The target is a DUF7148 domain-containing protein from fabids.

Target sequence: MAVPVAKASAGNYGPTDDAEDGVSLGTMVLPLNTDLQRFESLLFQWANSLCQGANLPLPVPLRVDKIPGGARLGFITVGDGKTEVLVYIDCLVFPATDNSAPIFRAIRNGPLKDKEPPGEPRIMRSLLGALKKSVEIASV

Starting nanobody, numbered sequentially along the chain: EVQLVESGGGLVQAGGSLRLFCAASGFTLSDYATAWLRQAPGKRREWVALITNSGNTHYADSVKDRFTISRDNAKNTVSLQMNSLKPEDTAIYFCARIDSAGRKLWGQGTQVTVSS

Backbone model:
């Protein structure tokens, strides 16, 4: 019996399940009273500012994409006039559960996840600053 | 319609060889990176091999020197030559296209079973 071939859909964006396969770059427990929608919005604004090259010189270009639960910082590789992202940092917010407060996680993933991409420590220092500011702003 | 179709899986004895194929329709494979991933029963899906749009190749340590990924632009296919197969290579093998945002388009997978 032939198995039907399933089609990819336009909504097949990097699912949050991939987070468990990645390399943890850090976590932060968020206060229980954090407005998570506002926190995610501030985080995405920070990610966009990195992508536009404001105030932080980086050795490789980045792109930012919205993903379920947060933002993806993609390290751009160019070949033959085309771009691809083979390693990325997912900046993810996990809501509170019965057993835990909300958690922010930074996770490196992608097929080349086992090697640190250029500029990652600088990005992570900038992220730490943005997280502290965003927690302060998003406290209810 | 954009899709990837894997083929070439089957049953093979340990030490044997098998060649997988990934055929693309609706797009040009050389515009993207293409990867082979595999998933054994009860395990998470893992990267096996990658060919970039420019032709550079990368392999997981567990398959390095045994597996070779290659692309045939005229046929719009990517293949995975698997030599010196071991029972731990038993898995469903998936082909994936990787775009400029790191998003994956998946095929349906092809079963590889390596008997001892």
């Amino acid at each position: 019996m032939a198995v039907p071939v399933a089609k990819a859909s336009a909504g097949n964006y990097g699912p949050t399940d991939d987070a468990e396969d990645g390399v943890s770059l850090g976590t932060m427990v968020l206060p229980l009273n954090t407005d998570l929608q506002r926190f995610e919005s501030l985080l995405f604004q920070w990610a966009n500012s990195l992508c536009q090259g404001a105030n932080l010189p980086l050795p490789v270009p980045l792109r930012v994409d919205k993903i379920p639960g947060g933002a993806r910082l993609g390290f751009i590789t160019v070949g033959d006039g085309k771009t691809e992202v083979l390693v990325y940092i997912d900046c993810l917010v996990f809501p509170a559960t019965d057993n835990s407060a909300p958690i922010f996680r930074a996770i490196r993933n992608g097929p080349l996840k086992d090697k640190e991409p250029p500029g990652e420590p600088r990005i992570m220092r900038s992220l730490l600053g943005a997280l502290k500011k965003s927690v302060e702003i998003a406290s209810v | 319609e954009v899709q990837l179709v894997e083929s070439g899986g089957g049953l093979v004895q340990a030490g044997g060889s098998l060649r997988l194929f990934c055929a693309a329709s609706g797009f040009t494979l050389s515009d993207y990176a293409t990867a082979w991933l595999r998933q054994a029963p009860g395990k998470r899906r893992e990267w096996v091999a990658l060919i970039t749009n420019s032709g550079n190749t990368h392999y997981a340590d567990s398959v390095k020197d045994r597996f070779t990924i290659s692309r045939d632009n005229a046929k719009n296919t990517v293949s995975l030559q698997m030599n010196s197969l071991k029972p731990e290579d038993t898995a469903i093998y998936f082909c994936a296209r990787i775009d400029s945002a790191g998003r994956k388009l998946w095929g349906q997978g092809t079963q590889v079973t390596v008997s001892s």

None of these binders has been made or tested, so all structures and binding effects are predictions.

Is p.Ala33Ser, in the binder's CDR1 loop, affinity-enhancing, affinity-reducing or affinity-neutral? It is predicted to be neutral. Alanine only grazes the target's Glu84 and Leu86, while serine's hydroxyl hydrogen-bonds to Glu84. Elsewhere in the binder, Gly102 gains a backbone hydrogen bond to target Arg72, but Asn53 loses its backbone bond to Glu84 and Leu50 leaves target Leu112. These changes may cancel out. The starting design remains the reference, the best design so far.

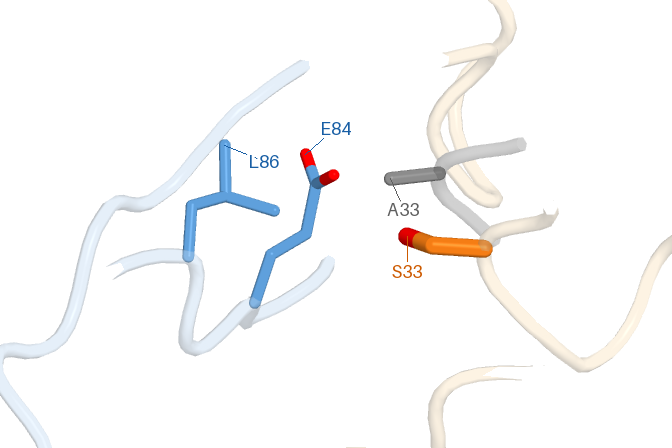
The p.Ala33Ser substitution, with the old side chain in gray, the new one in orange, and target Glu84 and Leu86 in blue. Only one of the repeated predictions is pictured each time, with dashes for its possible hydrogen bonds; the text counts only contacts that most of the models share.

Is it fair to say that p.Asn53Asp, in CDR2, outperforms the reference? No, it is predicted to underperform. Asparagine rests against target Glu84 and hydrogen-bonds to it through the binder's backbone. With aspartate, the binder cannot be placed reliably, perhaps because the new negative charge repels Glu84.

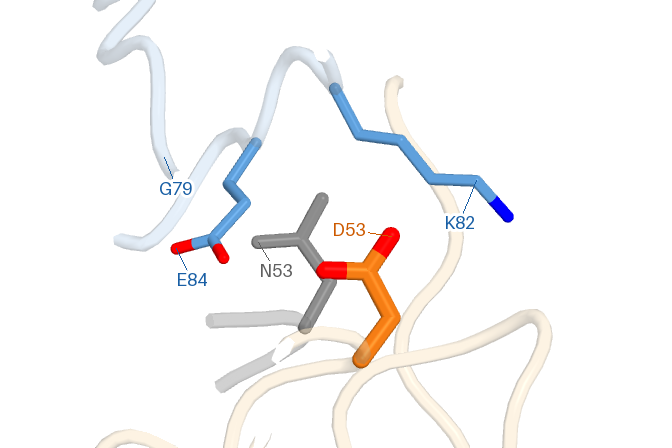
The p.Asn53Asp site with target Gly79, Lys82 and Glu84.

What does p.Thr52Asn, next door in CDR2, do to binding? It impairs predicted binding. Threonine makes only light contact with target Glu84 and Leu86, yet the variant's position on the target is uncertain. The contacts do not explain this, though threonine's compact, branched shape may support the loop.

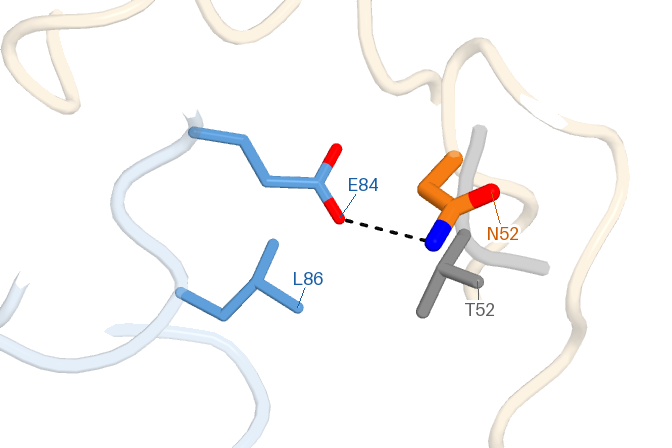
The p.Thr52Asn site with target Glu84 and Leu86.

Is the CDR1 variant p.Tyr32Glu a poorer binder than the reference? No, it is predicted to be a better one. Tyrosine brushes target Glu84, and glutamate has no lasting target contact. The gains appear in the binder's framework: Arg44 lies against target Glu20 and hydrogen-bonds to its backbone, while Trp47 bonds to the backbone of target Gly110. The benefit therefore seems indirect. This variant becomes the reference.

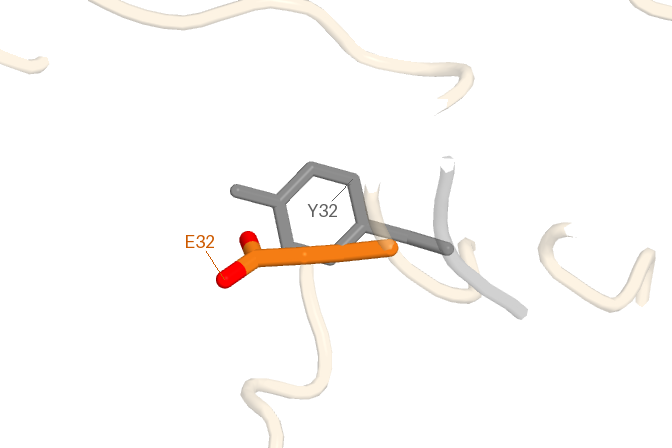
The p.Tyr32Glu site, with no target residue near enough to draw.

Does p.Asn53Ile, in CDR2, show enhanced affinity over this reference? Yes, predicted affinity is greatly enhanced. Here asparagine hydrogen-bonds to target Glu84 through both backbone and side chain. Isoleucine keeps the backbone bond and nestles against target Gly79, Asp80, Lys82 and Glu84. Binder Trp47 also picks up target Lys113, while binder Ser54 gives up Gly79. Charged residues have nonpolar carbon segments too, and covering these probably explains why a hydrophobic side chain suits such a polar patch. The substitution is carried forward.

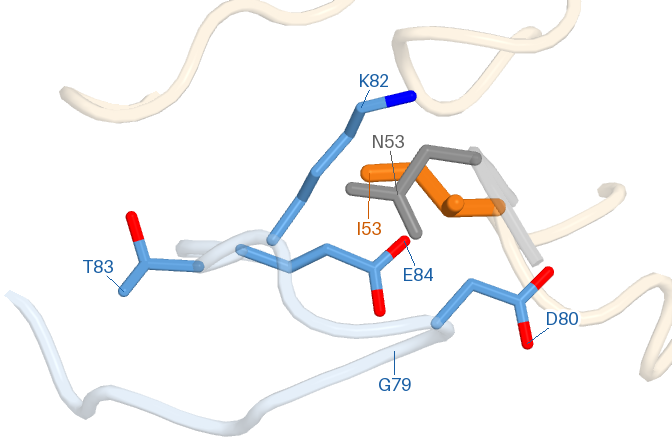
The p.Asn53Ile site with target Gly79, Asp80, Lys82 and Glu84.

Is p.Leu50Met, in CDR2, a gain, a loss or neutral for binding? It is a large predicted loss. Leucine sits on a hydrophobic patch formed by target Leu86, Pro111 and Leu112, whereas methionine yields no dependable model of the complex. Both are hydrophobic, so leucine's shape is probably what matters.

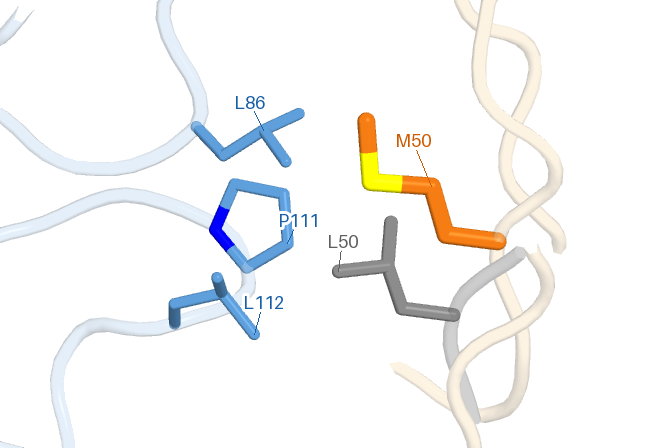
The p.Leu50Met site with target Leu86, Pro111 and Leu112.

Does p.Ser100Glu, in CDR3, raise affinity, reduce it or leave it alone? Computed affinity stays about the same, so the reference stands. Serine's backbone hydrogen-bonds to target Arg63, while glutamate only skims Arg63, Thr83, Glu84 and Val85. Placing opposite charges near each other does not guarantee a salt bridge.

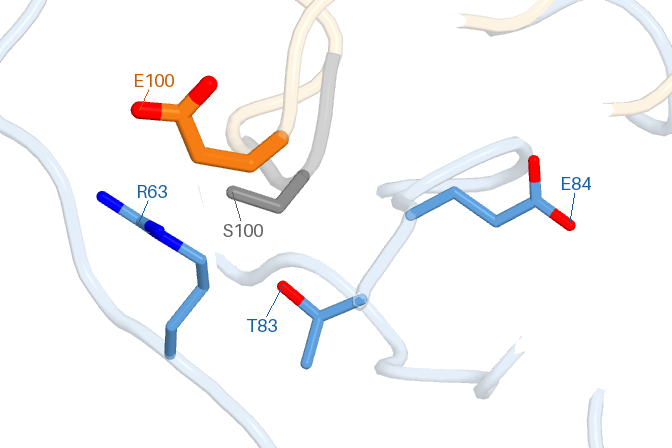
The p.Ser100Glu site with target Arg63, Thr83 and Glu84.

Can we say that p.Thr52Leu, in CDR2, outperforms the reference? No, it is predicted to fall far short. Threonine's glancing contacts with target Glu84 and Leu86 give way to an uncertain binding arrangement. Leucine, like asparagine, is larger than threonine and lacks its branch next to the backbone, which suggests a problem of shape more than polarity.

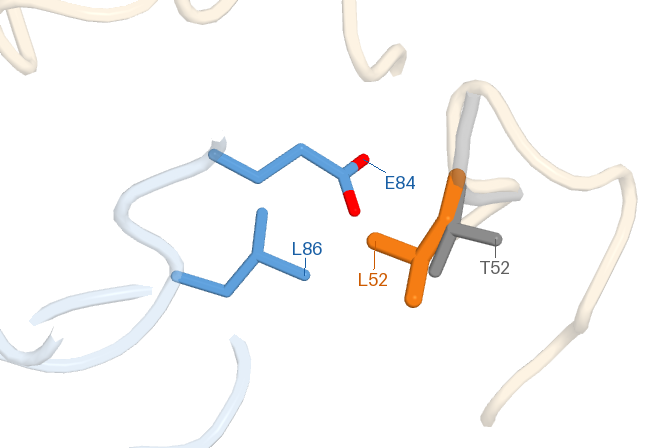
The p.Thr52Leu variant laid onto the reference pose, with target Glu84 and Leu86.

How does p.Ala101Tyr, in CDR3, affect binding? It leaves modelled binding essentially unchanged. Alanine lightly touches target Arg63, Asp65, Arg72 and Val85, and tyrosine's ring makes fuller contact with Arg63 and Asp65. Binder Arg103 adds a salt bridge to Asp65, and binder Arg44 meets target Asp17. The extra contacts bring no clear benefit, and alanine stays.

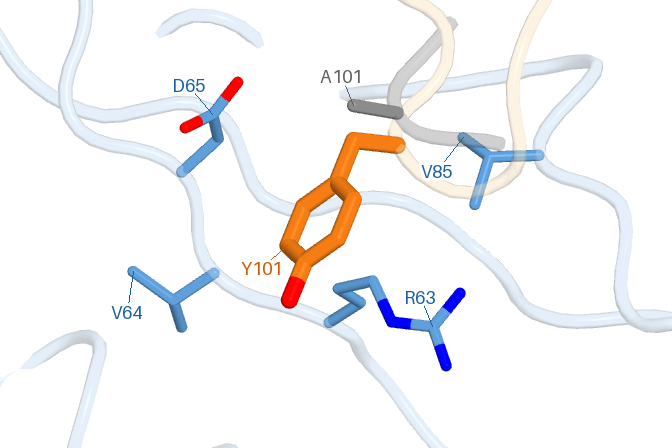
The p.Ala101Tyr site with target Arg63, Val64, Asp65 and Val85.

Does p.Gly102Phe, also in CDR3, make a poorer binder? Yes, a far poorer one is predicted. Glycine's backbone hydrogen-bonds to target Arg72, but with phenylalanine no trustworthy placement emerges. Having no side chain, glycine may allow a close approach or a backbone bend that other residues cannot manage.

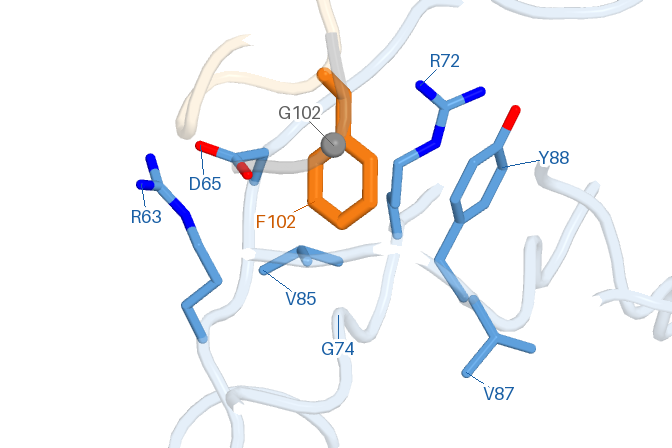
The p.Gly102Phe site with target residues including Arg72, Val85 and Tyr88.

Does p.Ile53His, in CDR2, enhance affinity? No, predicted affinity is diminished. Histidine still lies against target Gly79, Lys82 and Glu84, and it hydrogen-bonds to Glu84 and the backbone of Gly79. However, isoleucine's contact with Asp80 and its backbone bond to Glu84 disappear. The binder also shifts: its Arg45 gains a salt bridge to target Asp21, its Arg44 loses one to target Glu20, and its Asp31 no longer rests on Lys82. The new polar bonds apparently do not make up for the lost fit.

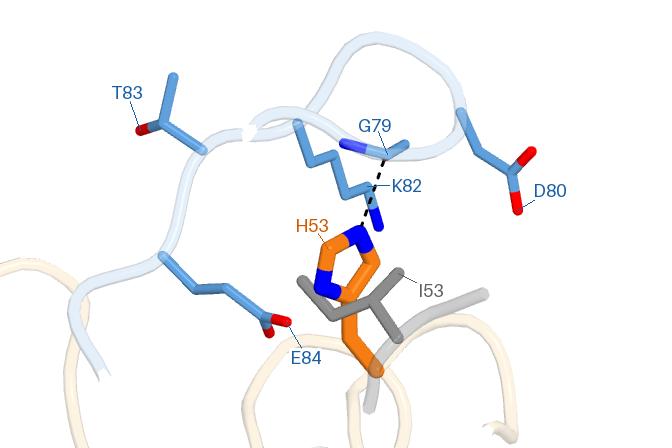
The p.Ile53His site with target Gly79, Asp80, Lys82 and Glu84.

Would you call p.Gly102Asp, in CDR3, a gain, a loss or neutral? This step is a large computed loss. Aspartate might seem a natural partner for target Arg72, but the existing bond comes from glycine's backbone, and the variant finds no convincing binding position. Charge attraction seems unable to offset the cost of a side chain.

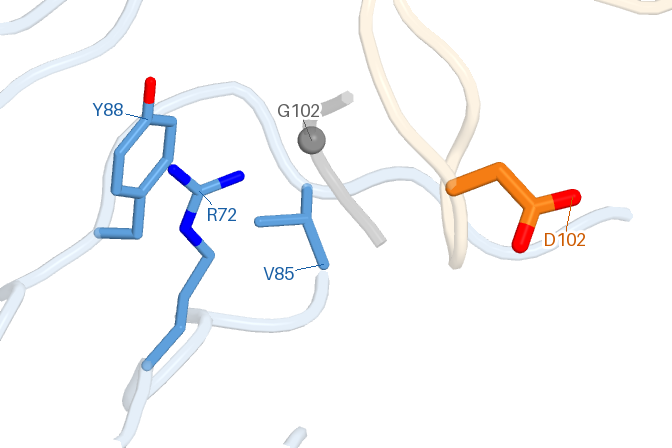
The p.Gly102Asp variant laid onto the reference pose, with target Arg72, Val85 and Tyr88.

Is p.Leu50Phe, in CDR2, enhancing, reducing or neutral for affinity? It is predicted to be strongly reducing. Leucine's fit against target Leu86, Pro111 and Leu112 is replaced by a poorly defined complex. Since neither a rigid ring nor flexible methionine serves, this patch appears selective about shape.

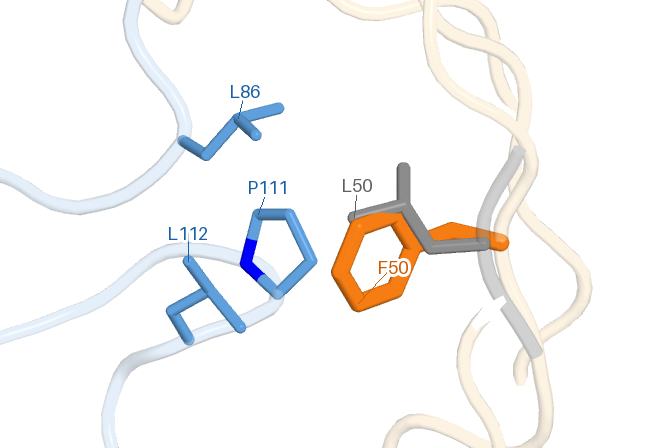
The p.Leu50Phe site with target Leu86, Pro111 and Leu112.

Is it true that p.Ser100Tyr, in CDR3, outperforms the reference? No, predicted performance is on par. Tyrosine leans on target Arg63 in place of serine's backbone hydrogen bond, and binder Arg45 gains a salt bridge to target Asp21. Together with the glutamate result, this suggests a tolerant position. Serine is retained.

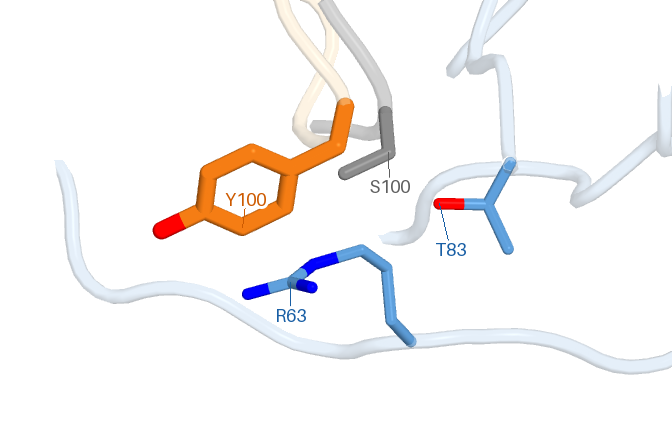
The p.Ser100Tyr site with target Arg63 and Thr83.

What does p.Gly102Glu, in CDR3, do to binding? It severely impairs predicted binding. Where glycine bonds to target Arg72, glutamate leaves the complex too uncertain to read. Reaching one carbon farther than aspartate evidently does not help.

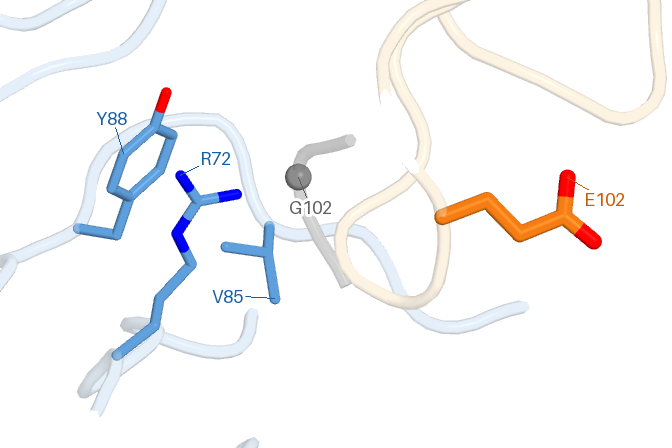
The p.Gly102Glu variant laid onto the reference pose, with target Arg72, Val85 and Tyr88.

Is the p.Gly102Tyr variant a poorer binder than the reference? Yes, it is expected to be much poorer. No reliable arrangement replaces the one containing glycine's bond to target Arg72. Aromatic and acidic residues fare alike here, which points to limited space or backbone geometry.

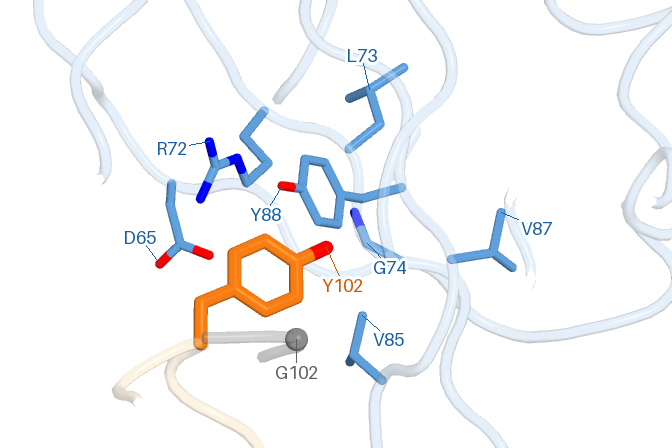
The p.Gly102Tyr site with target residues including Asp65, Arg72 and Tyr88.

Does p.Arg103Trp, in CDR3, show enhanced affinity over the reference? Yes, modelled affinity is enhanced. Arginine has only marginal contact with the like-charged target Arg72, whereas tryptophan lies along target Tyr13, Gly14 and Pro15. Its broad ring system plausibly suits that loop's rings and exposed backbone. The binder shifts, so that its Arg44 meets target Asp18 and its Trp47 hydrogen-bonds to target Asn109. There are apparent costs: binder Glu46 approaches the like-charged target Asp21, and binder Arg44 and Lys104 lose salt bridges to target Glu20 and Asp18, respectively. The substitution is kept.

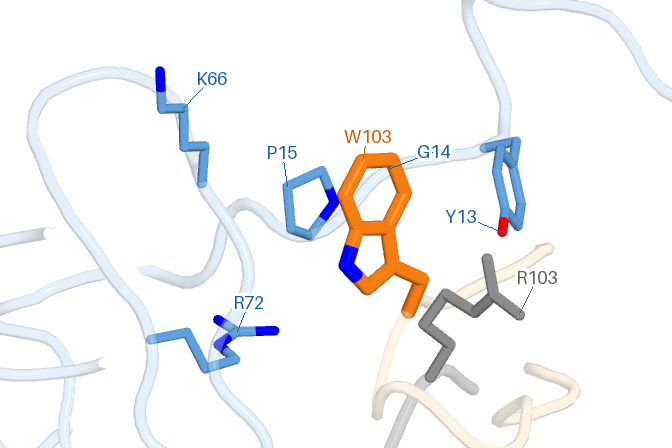
The p.Arg103Trp site with target Tyr13, Gly14, Pro15, Lys66 and Arg72.

The best design of the series is p.Tyr32Glu/p.Asn53Ile/p.Arg103Trp. It is predicted to bind far better than the start, and its interface is modelled with confidence.

Its sequence is: EVQLVESGGGLVQAGGSLRLFCAASGFTLSDEATAWLRQAPGKRREWVALITISGNTHYADSVKDRFTISRDNAKNTVSLQMNSLKPEDTAIYFCARIDSAGWKLWGQGTQVTVSS

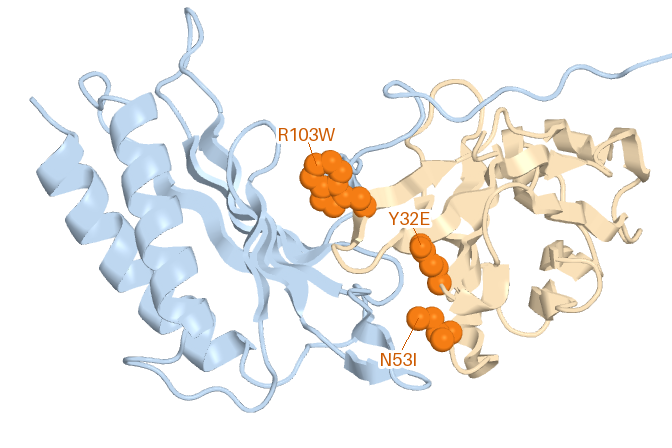
The whole final complex, with the target in pale blue, the binder in pale orange, and side chains that differ from the start as orange spheres.

What, then, does this target want from a binder? The predictions favor well-fitted hydrophobic side chains: leucine at binder position 50 against target Leu86, Pro111 and Leu112, isoleucine at 53 against Gly79, Asp80, Lys82 and Glu84, and tryptophan at 103 against Tyr13 to Pro15. They also favor glycine at 102 with its backbone bond to target Arg72, threonine at 52 and, apparently indirectly, glutamate at 32.

Around these positions, binder Trp47, His58 and Ile98 help cover the target's Pro111 and Leu112 region, and binder Leu105 and Trp106 add to the contact with target Tyr13. Binder Asp31, Arg44 and Lys104 form salt bridges with target Lys82, Asp18 and Asp17, respectively.

Binder positions 33, 100 and 101 accept the substitutions tried, without predicted benefit. The predictions argue against aromatic or acidic residues at 102, methionine or phenylalanine at 50, asparagine or leucine at 52, and aspartate or histidine at 53.